# Side-chain substitutions in a minibinder for thymidylate kinase

The target was thymidylate kinase, with this sequence: MSKGFLVSLEGPEGAGKTSVLEALLPILEEKGVEVLTTREPGGVLIGEKIREVILDPSHTQMDAKTELLLYIASRRQHLVEKVLPALEAGKLVIMDRFIDSSVAYQGFGRGLDIEAIDWLNQFATDGLKPDLTLYFDIEVEEGLARIAANSDREVNRLDLEGLDLHKKVRQGYLSLLDKEGNRIVKIDASLPLEQVVETTKAVLFDGMGLAK

The starting minibinder had this sequence: MSIDRRERVEQLRAVVEYVERHAERYSDEQLRRIREQFRQWYRYAPGGTEADEEEFQELLRRLER

Co-folded model of the target and the binder:
């Protein structure tokens, strides 16, 4: 690639985003693609400290606007320290969550004003959007069953939320697909992992212009 | 917002109903892990009534099938 390419991964916990990424990284390496993987909130020291505040299960009193502003702050620092330099170096950057998470979780999930969230994202990112967003879709109940079956997962404050929040979040992602269908591609994460990996690979390589 | 034992029952009920509709997707080992994880989540969750406990145990029994 002669220019950086920004990919975000979206979807609920339990959808398999991490497993799919782990399967794709060797394939990308074989193709000679320089890849940076990172995550939000977090990704850099300041961002990881903000993540600790956001996700601490003991912070039961956290206001929804406080939650949003902390995500936005983490996002800005992560971009300037890590993501933008990698894009300028011509790398493929794969982010686990980005601007669409704020719309889905704080907007649709928490009921905050979507227009305000869009303004904050625009402000924090100077208008940067992913070139491609991979939305890993799964029914909330299946995602929860997968989380419950996986004893190695760390529990965070969002994992402690009820079904109502997670269903609203899924509605938010589906709404974003309608609005941003030229950028956001739905991946059916209910399929066997190998099929999800192949579908994701095809979409990613097509978006990047890589030979399969 | 803290999740209490009533909400854990609601989560388990949704999972049980989903598993029953898609029984072919779940092995006995996966069902055991789901039961164990929900027991831990419930044990450490605040609140709950005797009715919540009874419904929780009945839902766990449904996962044994």
């Amino acid at each position: 690639m002669s220019k950086g390419f920004l990919v975000s991964l979206e979807g609920p916990e339990g959808a398999g985003k991490t497993s799919v990424l782990e399967a794709l990284l060797p394939i990308l390496e074989e193709k000679g693609v320089e890849v940076l993987t990172t995550r939000e909130p977090g990704g850099v020291l300041i961002g990881e400290k903000i993540r600790e505040v956001i996700l601490d299960p003991s912070h039961t009193q956290m206001d929804a606007k406080t939650e949003l502003l902390l995500y936005i702050a983490s996002r800005r620092q992560h971009l300037v320290e890590k993501v933008l330099p990698a894009l300028e170096a011509g790398k493929l950057v794969i982010m686990d969550r980005f601007i669409d998470s704020s719309v889905a979780y704080q907007g649709f999930g928490r009921g905050l004003d979507i227009e305000a969230i869009d303004w904050l994202n625009q402000f924090a990112t100077d208008g940067l959007k992913p070139d491609l967003t991979l939305y890993f879709d799964i029914e909330v109940e299946e995602g929860l069953a997968r989380i419950a079956a996986n004893s190695d997962r760390e529990v965070n404050r969002l994992d402690l939320e009820g079904l109502d929040l997670h269903k609203k979040v899924r509605q938010g992602y589906l709404s974003l697909l309608d609005k941003e269908g030229n950028r956001i591609v739905k991946i059916d994460a209910s399929l066997p992992l190998e099929q999800v990996v192949e579908t994701t690979k095809a979409v990613l390589f097509d978006g990047m212009g890589l030979a399969k | 917002m803290s999740i209490d034992r009533r909400e854990r029952v609601e989560q388990l009920r949704a999972v049980v109903e989903y598993v029953e509709r898609h029984a072919e997707r779940y092995s006995d080992e996966q069902l055991r892990r789901i039961r164990e994880q929900f027991r831990q989540w419930y044990r450490y969750a605040p609140g709950g009534t005797e009715a919540d406990e009874e419904e929780f145990q009945e839902l766990l029994r449904r996962l044994e099938r």

All structures, and every verdict on whether binding rose, fell or held steady, came from computation rather than measurement.

## 1. Ile3Val/Arg25Tyr

The Ile3Val/Arg25Tyr mutant was predicted to be less able to bind than its parent, the starting design, and was dropped. In the binder's N-terminal loop, Val3 kept isoleucine's contacts with target Leu160 and Glu161 and added a hydrogen bond to Leu160, backbone to backbone. In helix 1, the uncharged Tyr25 gave up arginine's salt bridge to target Glu142 and found no stable partner, while binder Tyr26 lost touch with target Ala145. Neither substitution could be blamed individually.

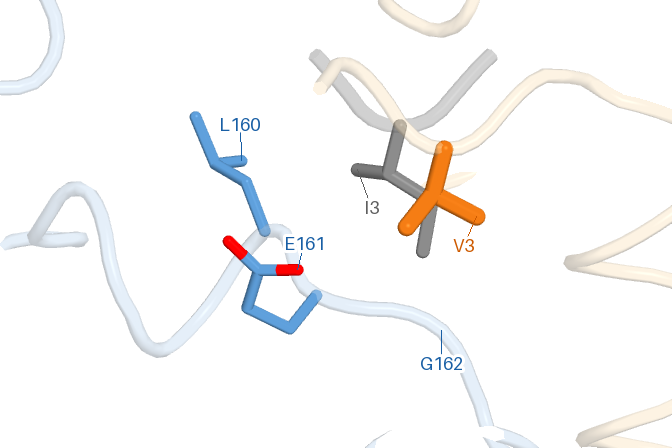
Ile3Val beside target Leu160, Glu161 and Gly162, with the old side chain gray, the new one orange and target residues blue. Here and below, any dashes link polar atoms that lie close in one sampled model; the text follows the consensus of the predictions, so the two can differ.

## 2. Ser2His

Ser2His left computed binding about level with the parent's and was not adopted. Ser2, in the N-terminal loop, only grazed target Thr60. The larger histidine also reached target Leu160, but both contacts were faint, which probably explained the indifference.

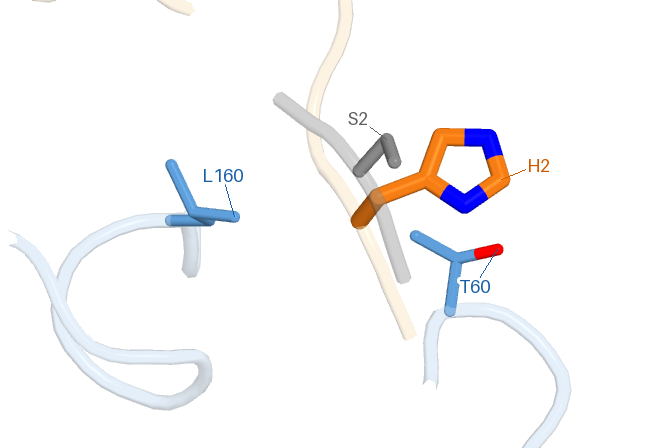
Ser2His with target Thr60 and Leu160.

## 3. Glu7Tyr/Tyr18Lys

Next to the parent, Glu7Tyr/Tyr18Lys was predicted to bind far worse, and it was discarded. Both positions lay in helix 1. Glu7 had rested against target Gly162 and hydrogen-bonded to the backbone of Leu163, while Tyr18 had lain across target Glu139, Glu141 and Glu142, hydrogen-bonding to the last. The mutant could not be placed reliably on the target. Lysine might have seemed a natural partner for those glutamates, but any benefit did not make up for changing both sites.

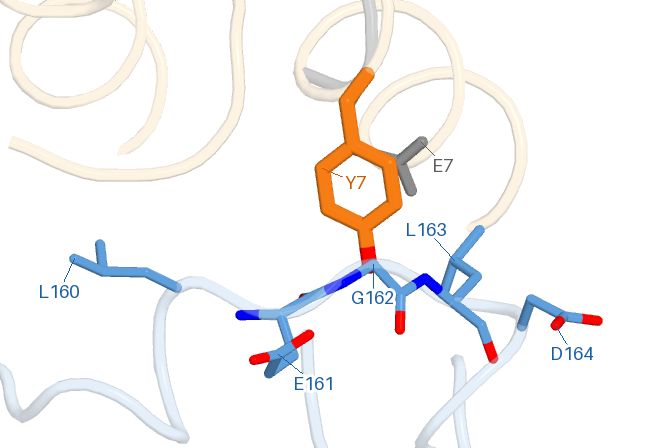
Glu7Tyr, with the mutant laid onto the parent's pose, near target Leu160 through Asp164.

## 4. Ile34Ser

With Ile34Ser in place, the binder fell far short of the parent in predicted binding, and the substitution was rejected. Ile34, in helix 2, had covered target Ala148 and Ala149; with serine, no dependable binding pose emerged. Alanines offer only methyl groups, so a partner must supply the nonpolar bulk that closes the gap. Serine was probably too short and too polar.

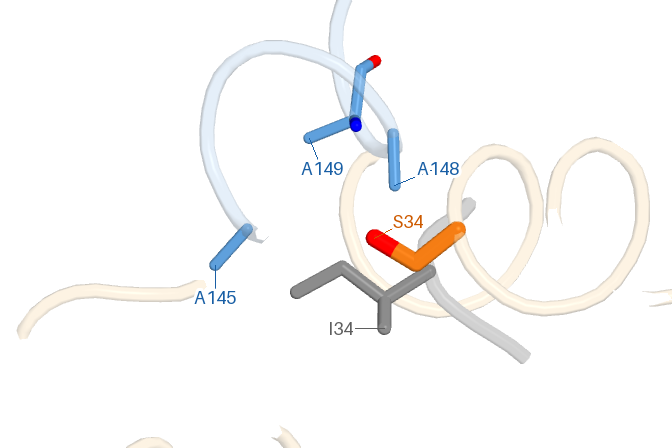
Ile34Ser opposite target Ala145, Ala148 and Ala149.

## 5. Ala14Thr

Ala14Thr was expected to leave the binder less able to engage the target and was not kept. Ala14, in helix 1, had only brushed target Glu141 and Leu163, yet the mutant's placement became uncertain. Such light contacts did not explain the loss. Threonine's branched side chain may have crowded the site or suited the helix less well.

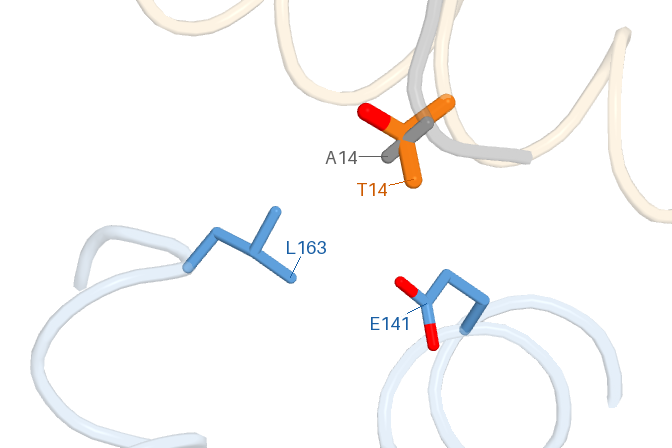
Ala14Thr near target Glu141 and Leu163.

## 6. Gln37Ile

Gln37Ile lowered predicted binding, so the parent stood. Gln37, in helix 2, had leaned on target Ala148. Isoleucine kept that contact and also touched target Arg153, evidently to no advantage. A purely nonpolar side chain may have been ill suited to the edge of the target's polar loop, whose backbone offered hydrogen bonds that isoleucine could not make.

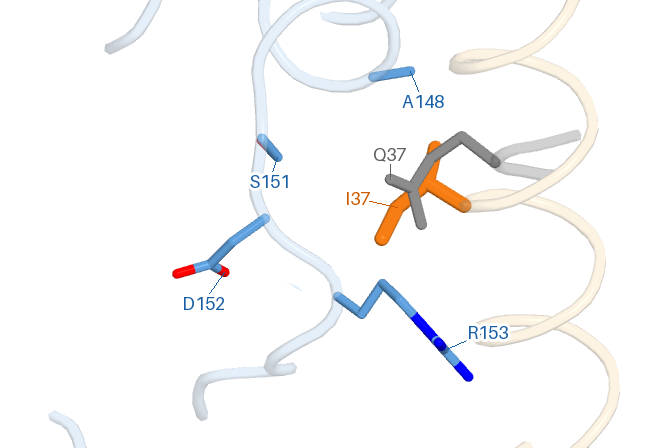
Gln37Ile with target Ala148, Ser151, Asp152 and Arg153.

## 7. Tyr26Gln

The Tyr26Gln mutant was computed to bind about as well as the parent and did not replace it. Tyr26, in the loop between the binder's helices, had rested on target Ala145, whereas glutamine held no lasting contact. Meanwhile binder Arg21 formed a salt bridge with target Glu139. Either the ring contributed little or the new pairing offset its loss.

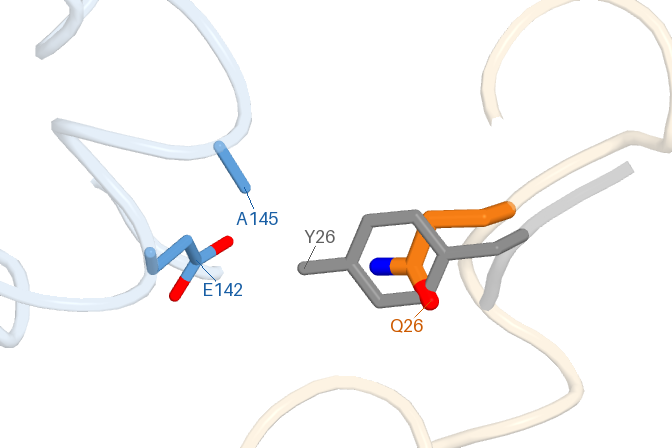
Tyr26Gln near target Glu142 and Ala145.

## 8. Glu7Trp/Trp41Tyr

Carrying Glu7Trp/Trp41Tyr, the binder badly underperformed the parent in the prediction, and the pair was set aside. No convincing complex remained. Tryptophan replaced the helix 1 glutamate that had met target Gly162 and Leu163, while a smaller ring replaced the helix 2 indole that had spanned target Leu144, Ile147 and Ala148. Both mutants with an aromatic residue at position 7 had now fared very poorly, but each carried a second substitution that could have been responsible.

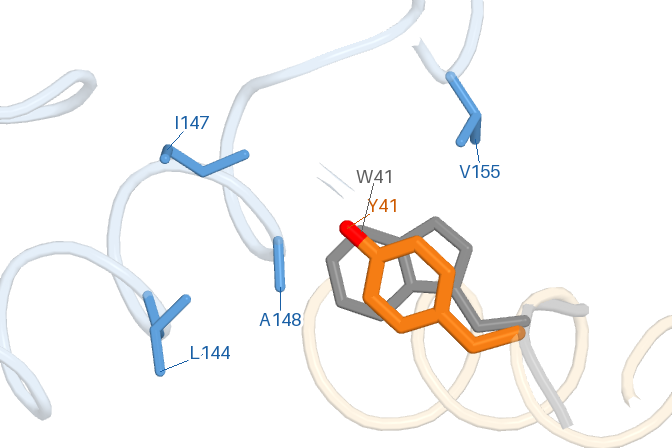
Trp41Tyr with target Leu144, Ile147, Ala148 and Val155.

## 9. Trp41Arg

Trp41Arg was predicted to weaken the binder's hold on the target and was not retained. Arginine abandoned the indole's patch of target Leu144, Ile147 and Ala148 to lie against target Asp159 and hydrogen-bond to its backbone. Binder Phe38 lost target Leu144, binder Ile3 shifted from target Leu160 to Gly162, and binder Arg8 took up Leu160. The new polar contacts apparently could not repay the loss of a broad hydrophobic cover.

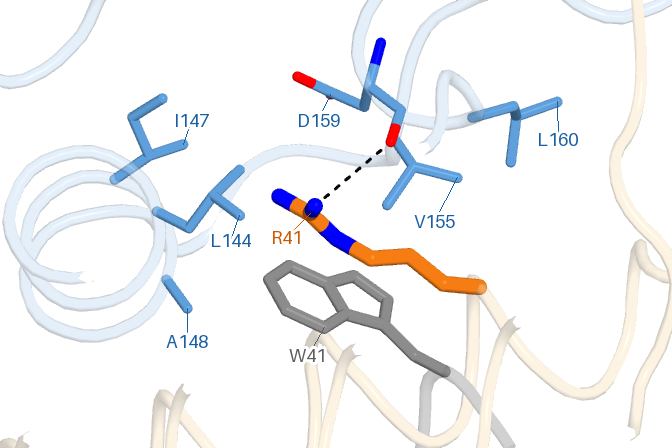
Trp41Arg among target Leu144, Ile147, Ala148, Val155, Asp159 and Leu160.

## 10. Ile34Met/Gln37Arg

Ile34Met/Gln37Arg raised computed binding, and this mutant became the parent. In helix 2, the flexible, nonpolar Met34 kept target Ala148 and Ala149 covered and extended to Ala145. Arg37 preserved glutamine's contact with Ala148 and added hydrogen bonds to the backbone of target Ser151 and Arg153. Both changes made chemical sense, although neither was tested alone.

The rest of the interface adjusted. Binder Ser2 gained target Leu160, binder Ile3 moved from Leu160 to Gly162, and binder Gln30 met target Ala149, while binder Phe38 and Trp41 both released target Leu144.

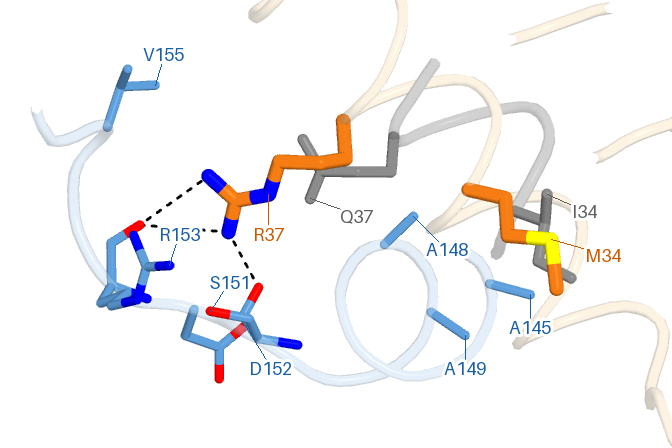
Ile34Met/Gln37Arg with target Ala145, Ala148, Ala149, Ser151, Asp152, Arg153 and Val155.

## 11. Gln40Tyr

Compared with the new parent, Gln40Tyr was predicted to bind much more weakly, and it was dropped. Gln40, in helix 2, had lain against target Val155, but tyrosine made no persistent contact. Farther away, binder Ser2 and Ile3 lost interactions with target Leu160, and binder Arg8 lost its hydrogen bond to target Asp159. Binder Arg33, Arg37 and Phe38 gained contacts with target Ser151, Asn150 and Leu144, respectively. The rigid ring may have shifted the binder at the expense of its N-terminal grip.

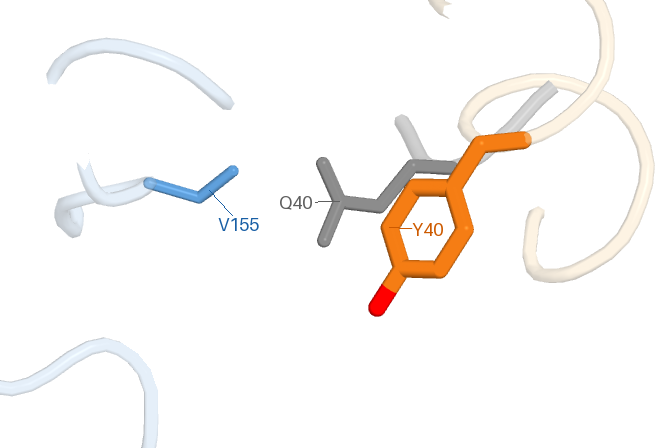
Gln40Tyr beside target Val155.

## 12. Arg25Asn

With Arg25Asn, the binder outperformed the parent in modelled binding, and the substitution was carried forward. Asn25, in helix 1, made no regular contact with the target, so the salt bridge to target Glu142 had proved dispensable. Elsewhere, binder Gln30 gained a hydrogen bond to target Asn150, and binder Arg37 came close to the like-charged target Arg153. The local contacts did not explain the gain, though exposed salt bridges often contribute little because water competes for both charges.

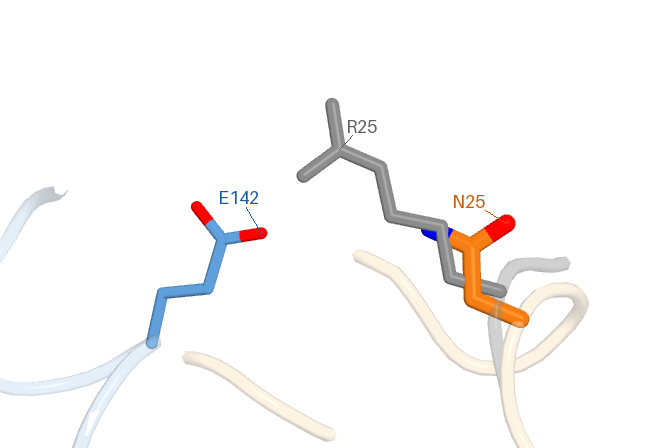
Arg25Asn near target Glu142.

## 13. Arg8Leu/Gln30Ala

Arg8Leu/Gln30Ala was expected to leave the binder far less able to bind, and the parent was kept. Leu8, in helix 1, could not reproduce arginine's hydrogen bond to the backbone of target Asp159. Ala30, in helix 2, lost glutamine's hydrogen bond to target Asn150 and scarcely reached Ala149. Binder Arg33 also let go of Asn150, and binder Ile3 and Trp41 replaced Ser2 against target Leu160. Stripping polar anchors from both helices was a plausible cause, but their shares could not be separated.

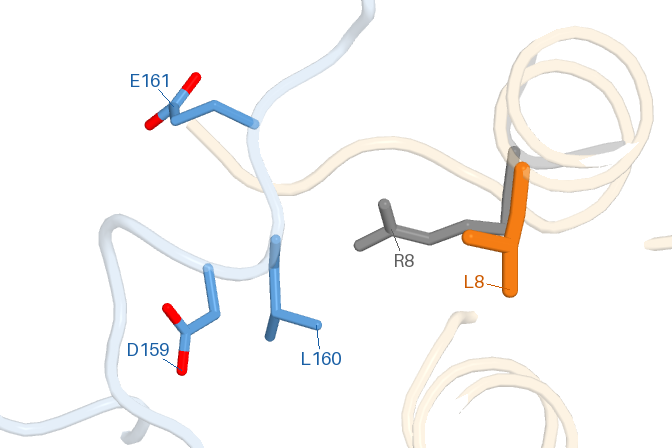
Arg8Leu with target Asp159, Leu160 and Glu161.

## 14. Phe38His

Phe38His sent predicted binding sharply down and was rejected. Phe38, in helix 2, had pressed on target Ala148, and the histidine mutant had no trustworthy pose. Although histidine is also aromatic, it is smaller and more polar. The site probably required a hydrophobic ring, whether to face the alanine or to support the binder's own packing.

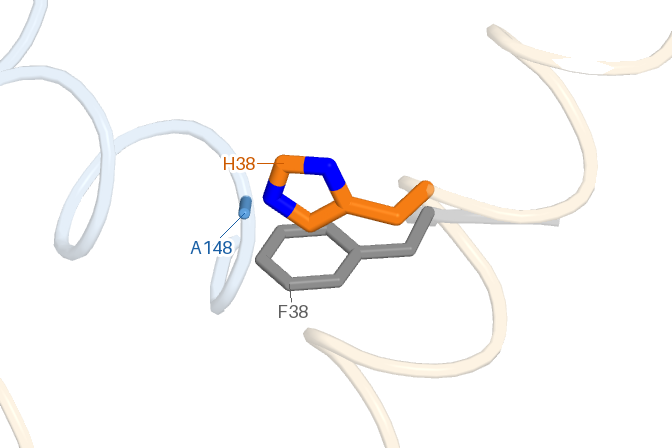
Phe38His opposite target Ala148.

## 15. Met1Gly

Next to the parent, Met1Gly was computed to bind better, and it became the parent in turn. Met1, at the tip of the N-terminal loop, had rested on target Arg110; glycine only skimmed target Arg110, Leu160 and Glu161. Binder Trp41 also lost contacts with target Val155 and Asp159. These thinner contacts offered no explanation, although removing the side chain might have let the terminus settle more easily.

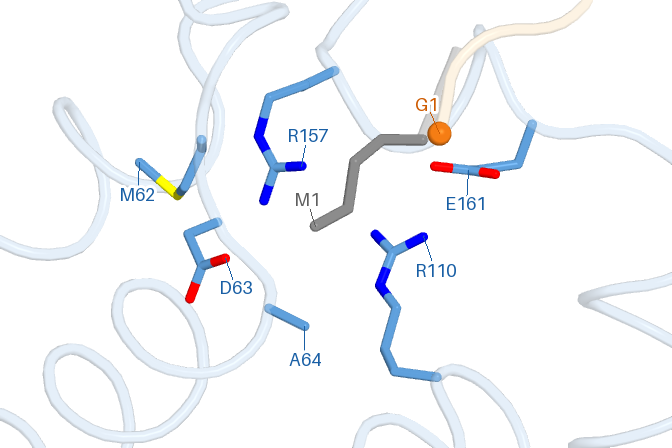
Met1Gly near target Met62, Asp63, Ala64, Arg110, Arg157 and Glu161.

## 16. Arg33Met/Tyr44Ala

With Arg33Met/Tyr44Ala in place, predicted binding fell far below the parent's, and the mutant was discarded. Both positions lay in helix 2. Met33 kept target Ala149 and touched Ser151, but lacked arginine's hydrogen bond to the Asn150 backbone and its salt bridge with Asp152. Tyr44 had spanned target Pro57, Val155 and Leu160, whereas alanine reached only Leu160. Binder Ser2 and Ile3 lost contacts too, while binder Arg8 gained Leu160 and binder Arg37 gained Val155. Lost polar pairing, lost aromatic bulk or both could have been responsible.

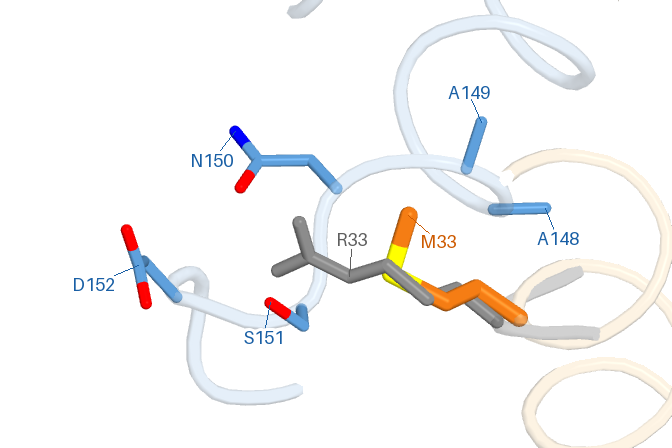
Arg33Met with target Ala148 through Asp152.

## 17. Ile3Leu

Ile3Leu was predicted to reduce the binder's ability to bind and was not adopted. In the N-terminal loop, leucine still lay against target Glu161 and Gly162, but the main-chain hydrogen bond to target Leu160 disappeared. Binder Ser2 also lost Leu160, and binder Arg8 switched its hydrogen bond from target Asp159 to Leu160. Since the two side chains are isomers, isoleucine's branching next to the backbone may have helped to hold the loop in register.

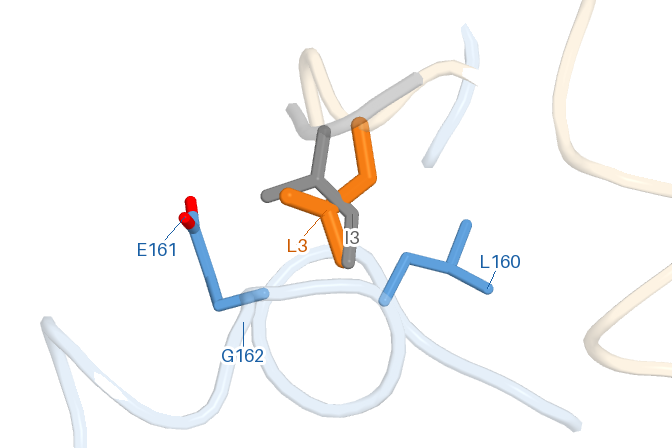
Ile3Leu with target Leu160, Glu161 and Gly162.

## 18. Ile3Thr/Arg8Pro

Ile3Thr/Arg8Pro lowered computed binding steeply, and the parent stood. Thr3 lost the N-terminal loop's hold on target Leu160, Glu161 and Gly162, and Pro8 lost the hydrogen bond to target Asp159. Binder Ser2, Gln11 and Arg37 also gave up contacts with target Leu160, Leu163 and Ser151, respectively. Threonine is branched like isoleucine but polar, and proline tends to disrupt a helix, so either could have unsettled this end of the binder.

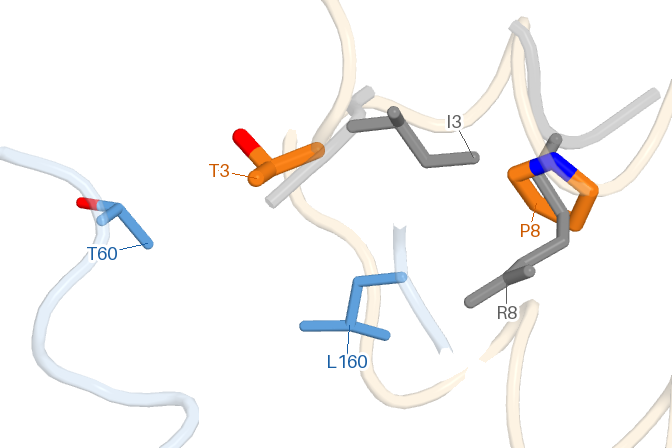
Ile3Thr/Arg8Pro, with the old binder laid onto the new pose, near target Thr60 and Leu160.

## The resulting design and the target's preferences

The best design combined Met1Gly, Arg25Asn, Ile34Met and Gln37Arg. It was predicted to bind far better than the starting design, through a confidently modelled interface.

Its sequence was: GSIDRRERVEQLRAVVEYVERHAENYSDEQLRRMRERFRQWYRYAPGGTEADEEEFQELLRRLER

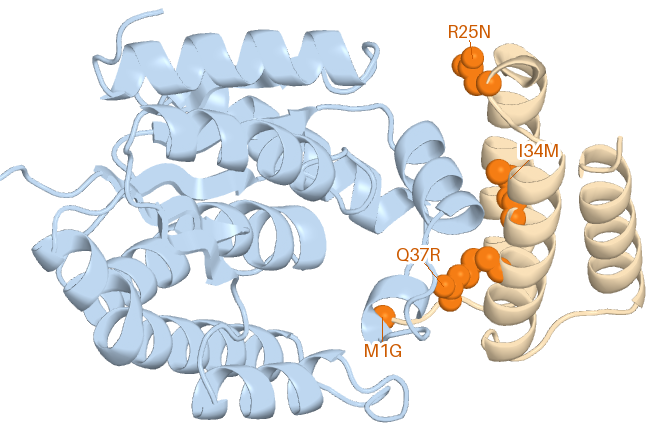
The final complex, with the target pale blue, the binder pale orange and the side chains that differ from the start as orange spheres.

The predictions favored substantial nonpolar side chains over the target's helical patch at Ile147, Ala148 and Ala149, supplied by binder Met34, Phe38 and Trp41. Binder Tyr44 extended this cover to target Pro57, Val155 and Leu160. In helix 1, Val15 covered target Leu144 and Ala145, Tyr18 met target Glu141 and Glu142, and Gln11 lay on target Leu144 and Leu163 while hydrogen-bonding to the Glu161 backbone.

Around that core, the favored designs used long polar side chains, often directed at the target's backbone. Binder Gln30, Arg33 and Arg37 engaged target Asn150 through Arg153, and binder Arg8 reached target Asp159, while binder Ile3 secured the N-terminal loop along target Leu160 to Gly162. Evidence for several of these roles came only from paired substitutions. Binder positions 2 and 26 tolerated the changes tried, position 1 did better with glycine, and position 25 needed no salt bridge.

The predictions argued against serine at binder position 34, histidine at 38 and arginine at 41, each of which put polarity into the hydrophobic core. They also disfavored leucine at 3, threonine at 14, isoleucine at 37 and tyrosine at 40, with more tentative warnings against aromatic residues at 7 and proline at 8.